# Editing a two-helix minibinder against TsaB

The starting design is a 69-residue minibinder with two helices that lie against bacterial TsaB, the dimerization subunit of the tRNA threonylcarbamoyltransferase complex.

Target sequence: MFEKNGESTVNLLAIDCSTTSGSVAVMKDDKLTFMSLLDIRITYSERLLPQIDFGLKQSKLQVSDLDLLVLANGPGSFTGLRIALATLKGFSIAHKIPILPVNTLFMLAQNVAGTSRAIMPILDAKMNEVYAALYSSDFQEIMAPQNAKPTEFLQKIDRPIVAVGNGLKKYENILQELKIDYQKPPLQQNFHNAVTLLQIALQQPELPKYDMEKIAVLEPFYLRRSQAEIVKENKEKEKL

Starting binder: MNEELKEVARFILKALDEEIEEIEKEIEEYKKGDDDGDSEDTIEYLKTDLSFLKREKKRAKRLLKKLEQ

The predicted pose of the binder on its target:
Amino acid sequence: MFEKNGESTVNLLAIDCSTTSGSVAVMKDDKLTFMSLLDIRITYSERLLPQIDFGLKQSKLQVSDLDLLVLANGPGSFTGLRIALATLKGFSIAHKIPILPVNTLFMLAQNVAGTSRAIMPILDAKMNEVYAALYSSDFQEIMAPQNAKPTEFLQKIDRPIVAVGNGLKKYENILQELKIDYQKPPLQQNFHNAVTLLQIALQQPELPKYDMEKIAVLEPFYLRRSQAEIVKENKEKEKL
Amino acid sequence: MNEELKEVARFILKALDEEIEEIEKEIEEYKKGDDDGDSEDTIEYLKTDLSFLKREKKRAKRLLKKLEQ
């Protein structure tokens, strides 16, 4: 747990729009004061800002009172990630508040902290692919975050796991065919939870410093390049 | 707070406009290309993204209008 200039407490805002849900969490004076989750289909632009405004007002905070903005920065929903980042950049630049980007797969893995099993966050990446990783029970990377075909990733699993994320529902048959020893977390541990982002921020050794240049170039973590980008790069390589 | 939310909503709209323009340019580039069925699949993927972004832009405009009342 980090401390700001000695005995002071911290005020945090965390958001996740990396999937079809949106989640907001607020911490005031080291206490969780607000959390929300809306999984009612895609309304990022219309729902995110009002949730933040409501959460800050109920917590008796203004944006200028925040010490850190925390973001699930991908992989995930292309549009959701961009809207979330644009929102937090707006607050960050206006009030000189640092942003802590967090890998979405790492966030999901942290939902099941306390297990003795390896942890496999797994997201449906469309086009019969997944975004997935494998972490040890103490969150060291066994298999790095990657975009892969389900069978290609899953056939490398060689130990008992807890599987978390929306990719399990879609590909559970493959885990069963490969005879993988897996557990599912209960519902309360199996959604994109902005409170987990607050917890990750508290685990940082010190408060990140505001850096305008770093924030200006901050982009979502895209594991899959767009199809157009892949084709363009291939054409450029063929010319060399 | 309300004025600040308006500024962030305008920033979101600007970011969405830039993404929409970029995807529209990519679609036009693929239409001029000499590729086969891969180009058609890429164009349809890009059109799906474009439709989604345009929906979000419409929603962001609706939010900004409410904040301006």

The binder's first helix sets Val8, Phe11 and Ile12 against a largely nonpolar helical surface that includes the target's Leu49, Ala86, Thr87 and Phe91. From the second helix, Glu56 hydrogen-bonds to the target's Ser45, and Arg62 forms a salt bridge with the target's Glu46.

All structures and binding effects here are computed, not measured. Each trial edits the reference, meaning the best design so far.

## Leu16 to Ile

The binder's Leu16, in the first helix, only grazes the target's Ile83. Introduced into this binder, Leu16 to Ile is a neutral change for predicted binding. Isoleucine packs against Ile83, but other contacts come and go, perhaps offsetting the gain. The reference stands.

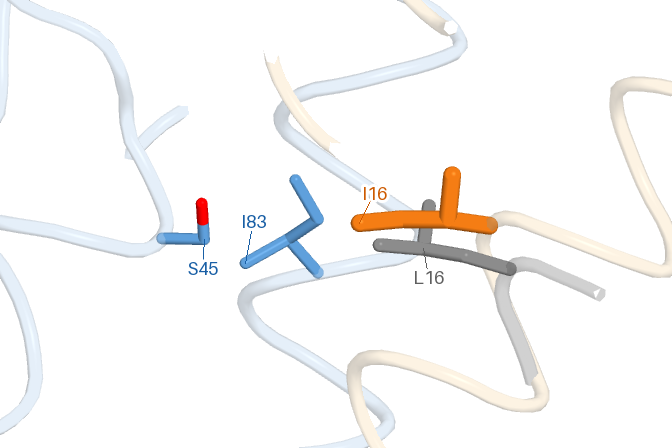
Leu16 to Ile near the target's Ser45 and Ile83, with the old side chain gray, the new one orange and target residues blue. Only one of the repeated predictions is pictured each time, with dashes for its possible hydrogen bonds; the text follows the consensus of the predictions, so the two can differ.

## Leu5 to Asp, Leu16 to Ser and Glu56 to Gln

The binder's Leu5 rests on the target's Asp53, and Leu16 grazes its Ile83. Glu56 hydrogen-bonds to the target's Ser45, backbone included, and packs on Tyr44, Thr79 and Ile83.

Together, the edits seem to diminish predicted affinity sharply, leaving no reliable pose, and are dropped. Possible causes include repulsion between Asp5 and Asp53, lost nonpolar surface and weaker hydrogen bonds from uncharged glutamine, but none is isolated.

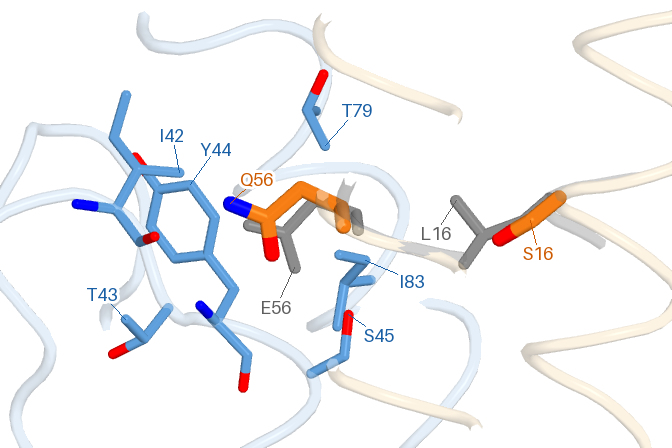
Glu56 to Gln and Leu16 to Ser, laid onto the reference pose near the target's Tyr44, Ser45, Thr79 and Ile83.

## Leu16 to Trp, Glu26 to Gly and Tyr30 to Phe

Along the first helix, Leu16 brushes the target's Ile83 and Glu26 its Ala228, while Tyr30 packs on Ala228 and hydrogen-bonds to its backbone.

This variant is predicted to be a far weaker binder than the reference and is discarded. It has no dependable pose. Tryptophan may crowd the interface, glycine may loosen the helix, and phenylalanine lacks tyrosine's hydrogen-bonding hydroxyl.

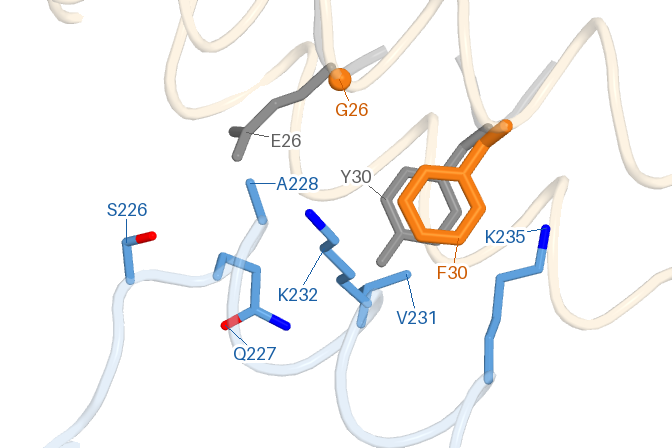
Tyr30 to Phe and Glu26 to Gly near the target's Ser226, Gln227 and Ala228.

## Asp41 to Glu and Arg59 to Ala

In the second helix, Asp41 has no lasting target contact, while Arg59 lies against the target's Thr43 and Glu46. The pair appears favorable to predicted binding and enters the reference.

Glu41 reaches the target's Val231 and forms a salt bridge with its Lys235. Ala59 keeps the arginine's neighbors, and Glu56 gains a hydrogen bond to the backbone of the target's Tyr44. Longer reach at 41 or less crowding at 59 could each contribute.

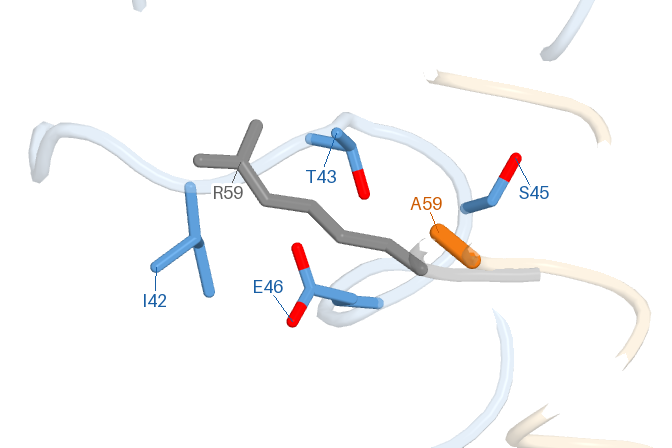
Arg59 to Ala beside the target's Thr43, Ser45 and Glu46.

## Phe52 to Glu

Phe52, in the second helix, now barely meets the target's Thr79. Phe52 to Glu is a predicted improvement for binding and is carried forward. Glutamate hydrogen-bonds to Thr79, suggesting that the threonine's hydroxyl is better served by a polar partner than by a loosely placed ring.

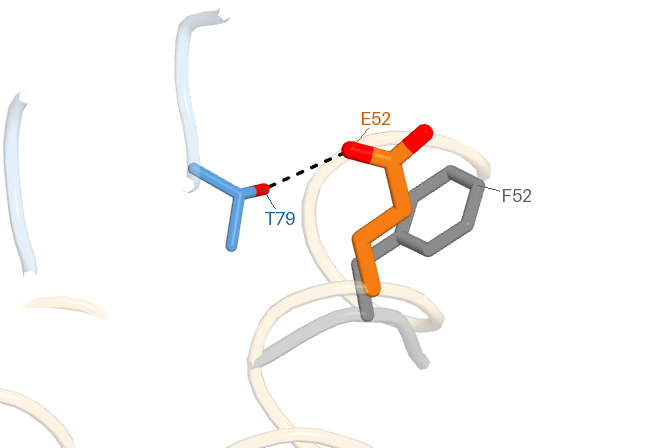
Phe52 to Glu beside the target's Thr79.

## Glu22 to Met and Leu46 to Ala

The binder's Glu22 has no steady partner on the target, while Leu46 packs on the target's Ala228. These edits seem to leave modelled affinity intact. Neither new residue holds a target contact, so the leucine's packing looks dispensable. The reference is unchanged.

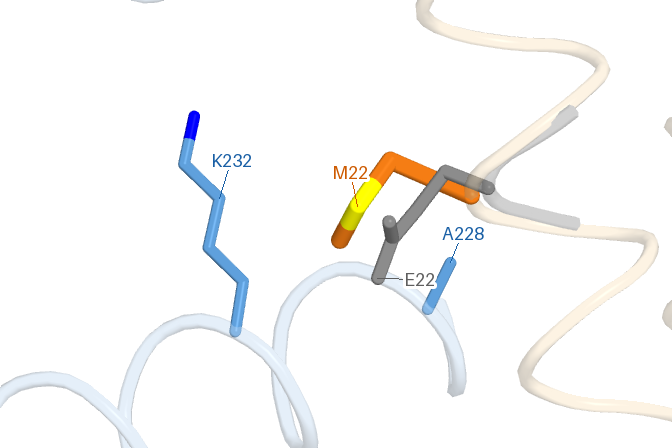
Glu22 to Met, with the target's Ala228 and Lys232.

## Ile43 to Thr

Ile43, in the binder's second helix, does not engage the target. With Ile43 to Thr, the design is expected to bind about as well as the reference, which stays. Threonine also remains out of contact, probably explaining the tolerance.

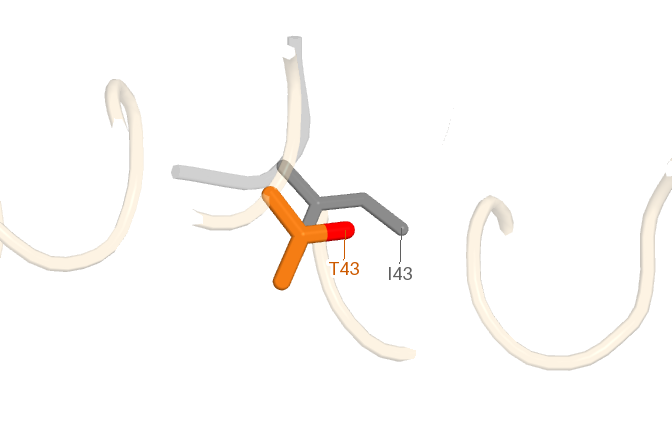
Ile43 to Thr, with no target residue close enough to draw.

## Glu22 to Gln

Glu22, in the first helix, still lacks a stable target contact. Glu22 to Gln looks inconsequential for predicted binding and is not kept. Glutamine finds no partner either, although the binder's Leu5 picks up the target's Phe91. The charge apparently matters little in this design.

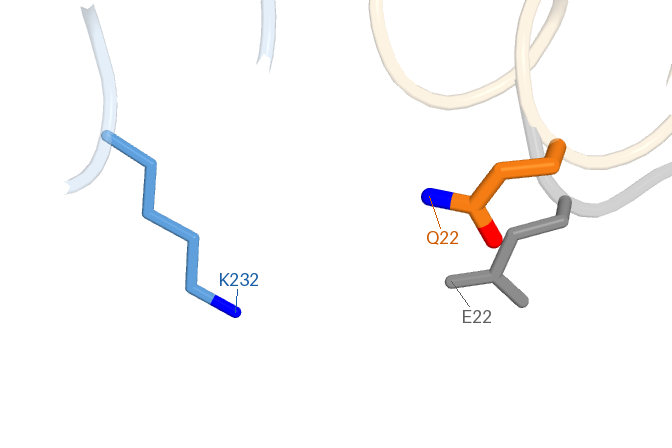
Glu22 to Gln, with the target's Lys232.

## Ala9 to Gly

Ala9, in the first helix, lightly touches the target's Leu49. Ala9 to Gly is a setback for computed binding and is left behind. That touch disappears, though the binder's Met1 gains contact with the target's Asp53. Glycine removes a methyl group and favors helices less, and either effect could explain the cost.

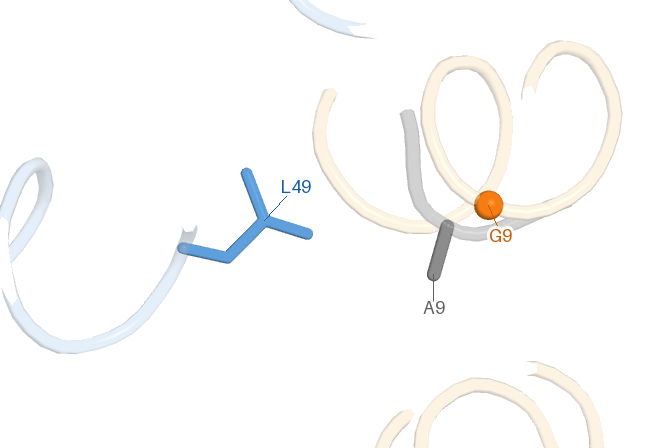
Ala9 to Gly beside the target's Leu49.

## Glu19 to Tyr, Glu29 to Phe and Leu53 to Val

The binder's Glu19 forms a salt bridge with the target's Arg82, Glu29 has no steady contact, and Leu53 packs on the target's Phe78. The combination seems to enhance predicted affinity and becomes the reference.

Tyr19 packs on both Phe78 and Arg82, while the binder's Glu22 takes over the salt bridge. Phe29 meets the target's Gln227, and Val53 just brushes its Thr79. Added aromatic packing with the charge pairing preserved is a plausible explanation, though no edit can be credited alone.

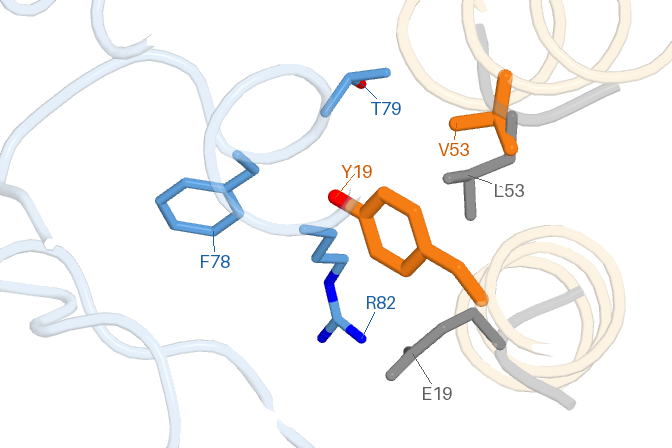
Glu19 to Tyr and Leu53 to Val near the target's Phe78, Thr79 and Arg82.

## Asp34 to Gly

Asp34 sits in the loop between the binder's helices, without steady target contact. The glycine variant is predicted to be about as effective a binder, so the reference holds. Gly34 is equally uninvolved. Nearby, Phe29 gains the target's Val231 and Tyr30 its Gln227, without evident benefit.

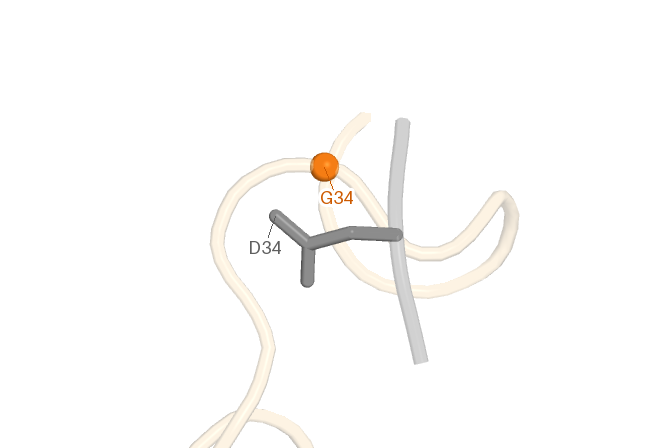
Asp34 to Gly, with no target residue within drawing range.

## Phe11 to Leu

Phe11, in the first helix, lies against the target's Ala86, Lys89 and Gly90. Placed in the reference, Phe11 to Leu appears favorable to modelled binding and is adopted.

Leucine only skims Ala86 and Gly90. The binder's Val8 loses contact with Gly90, while Tyr30 gains the target's Gln227. These contacts do not readily explain the result, though a smaller side chain might let the helix settle better.

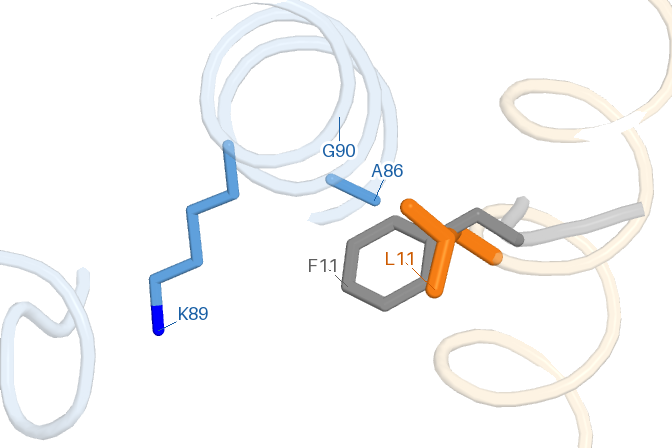
Phe11 to Leu facing the target's Ala86, Lys89 and Gly90.

## Leu5 to Met, Ala15 to Trp and Tyr30 to Asn

In the first helix, Leu5 now grazes the target's Leu49, Ala15 grazes its Arg82 and Ala86, and Tyr30 packs on its Gln227. Together, these edits are a large setback for predicted binding and are dropped.

Met5 packs on the target's Leu49, Asp53 and Phe91, Trp15 on its Ala86 and Lys89, and Asn30 hardly reaches Gln227. Meanwhile, the binder's Leu16 loses the target's Ile83, and Tyr19 and Glu22 both lose Arg82. Tryptophan's bulk may pry the helix away, but the other edits could share the blame.

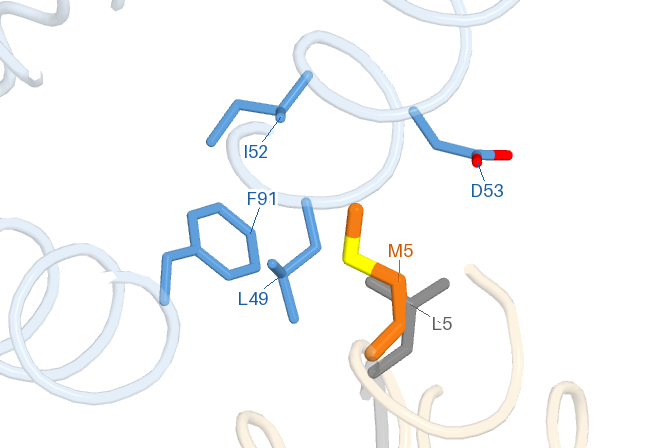
Leu5 to Met near the target's Leu49, Asp53 and Phe91.

## Phe29 to Asn, Thr42 to Val and Tyr45 to Thr

The binder's Phe29 packs on the target's Gln227 and Val231. Thr42 brushes the target's loop residue Met127, and Tyr45 rests against it. The edits seem to leave computed affinity intact, and the reference stays.

Asn29 and Val42 hold no target contacts, and Thr45 only skims the target's Lys126 and Met127. The binder's Glu26 and Tyr30 also lose packing, suggesting that this end of the interface contributes modestly.

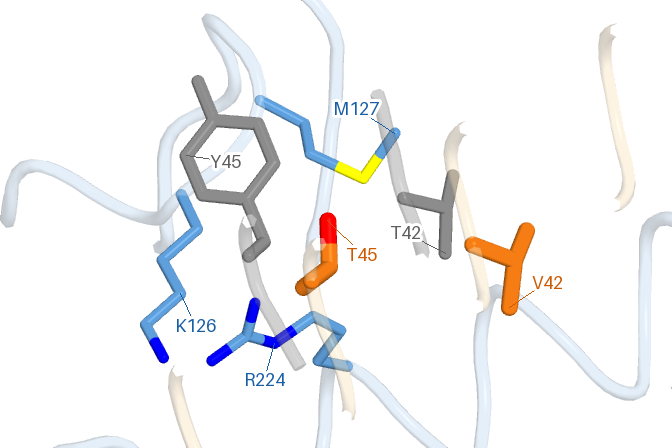
Tyr45 to Thr and Thr42 to Val near the target's Lys126, Met127 and Arg224.

## Gly33 to Leu

Gly33, in the binder's loop, has no steady target contact. With Gly33 to Leu, the design is expected to bind about equally well, and the edit is not kept. Leucine makes no lasting contact either, so its bulk presumably goes unused.

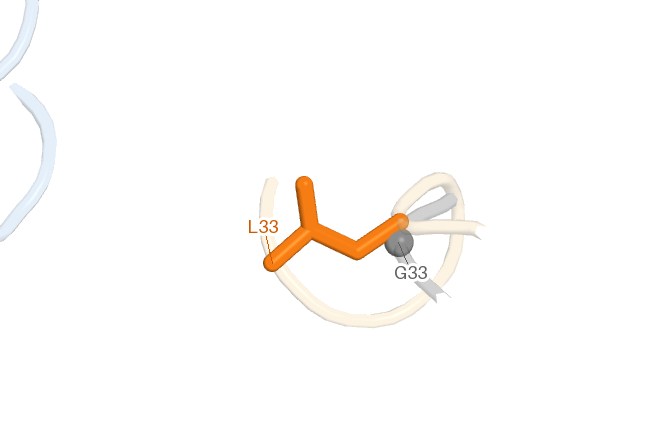
Gly33 to Leu, with no target residue near enough to show.

## Ala15 to Val

Ala15, in the first helix, lightly touches the target's Arg82 and Ala86. Ala15 to Val appears inconsequential for predicted binding, leaving the reference unchanged. Valine packs on both residues, so there seems to be room for modest growth but little reward.

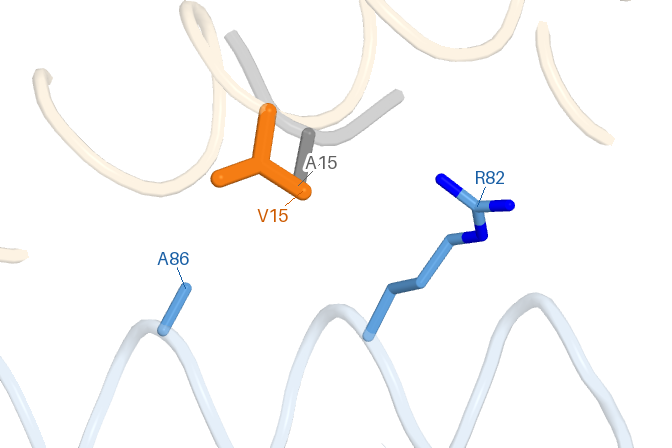
Ala15 to Val beside the target's Arg82 and Ala86.

## The resulting design

The best design carries Phe11 to Leu, Glu19 to Tyr, Glu29 to Phe, Asp41 to Glu, Phe52 to Glu, Leu53 to Val and Arg59 to Ala. It is predicted to bind far better than the start, with a confidently modelled interface.

Final binder: MNEELKEVARLILKALDEYIEEIEKEIEFYKKGDDDGDSEETIEYLKTDLSEVKREKKAAKRLLKKLEQ

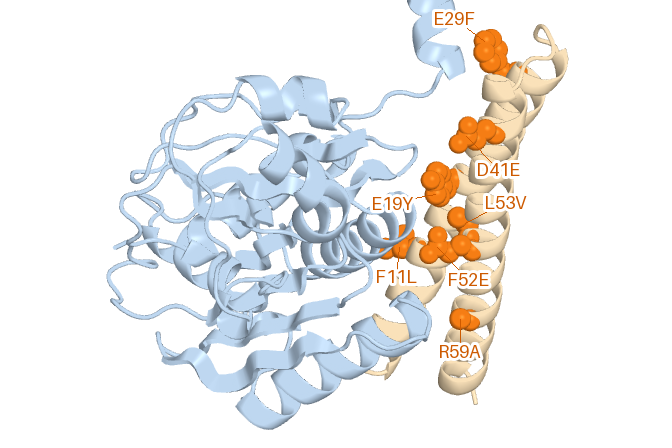
The final complex, with the target pale blue, the binder pale orange and side chains that differ from the start as orange spheres.

## What TsaB wants from a binder

The predictions favor nonpolar side chains at binder positions 8, 12, 16 and 63, covering the target's Leu49, Ile83, Thr87 and Phe91. Beside them, the best design pairs an aromatic Tyr19 with the target's Phe78 and Arg82.

Polar contacts complete the modelled interface. The binder's Glu56 hydrogen-bonds to the target's Tyr44 backbone and Ser45, and Glu4 to its His95. Salt bridges join the binder's Glu22, Asp49 and Arg62 to the target's Arg82, Lys126 and Glu46, respectively. Most of these were never tested individually.

Single edits favor leucine over phenylalanine at binder position 11 and glutamate over phenylalanine at 52, although Glu52's hydrogen bond is not among the final model's contacts. The binder's loop and its packing near the target's Met127 and Gln227 appear forgiving.

The predictions argue against glycine at binder position 9. Tryptophan at 15 or 16, polar replacements for Leu5 and Leu16, and the loss of Glu56 also warrant caution, though each was tried only alongside other edits.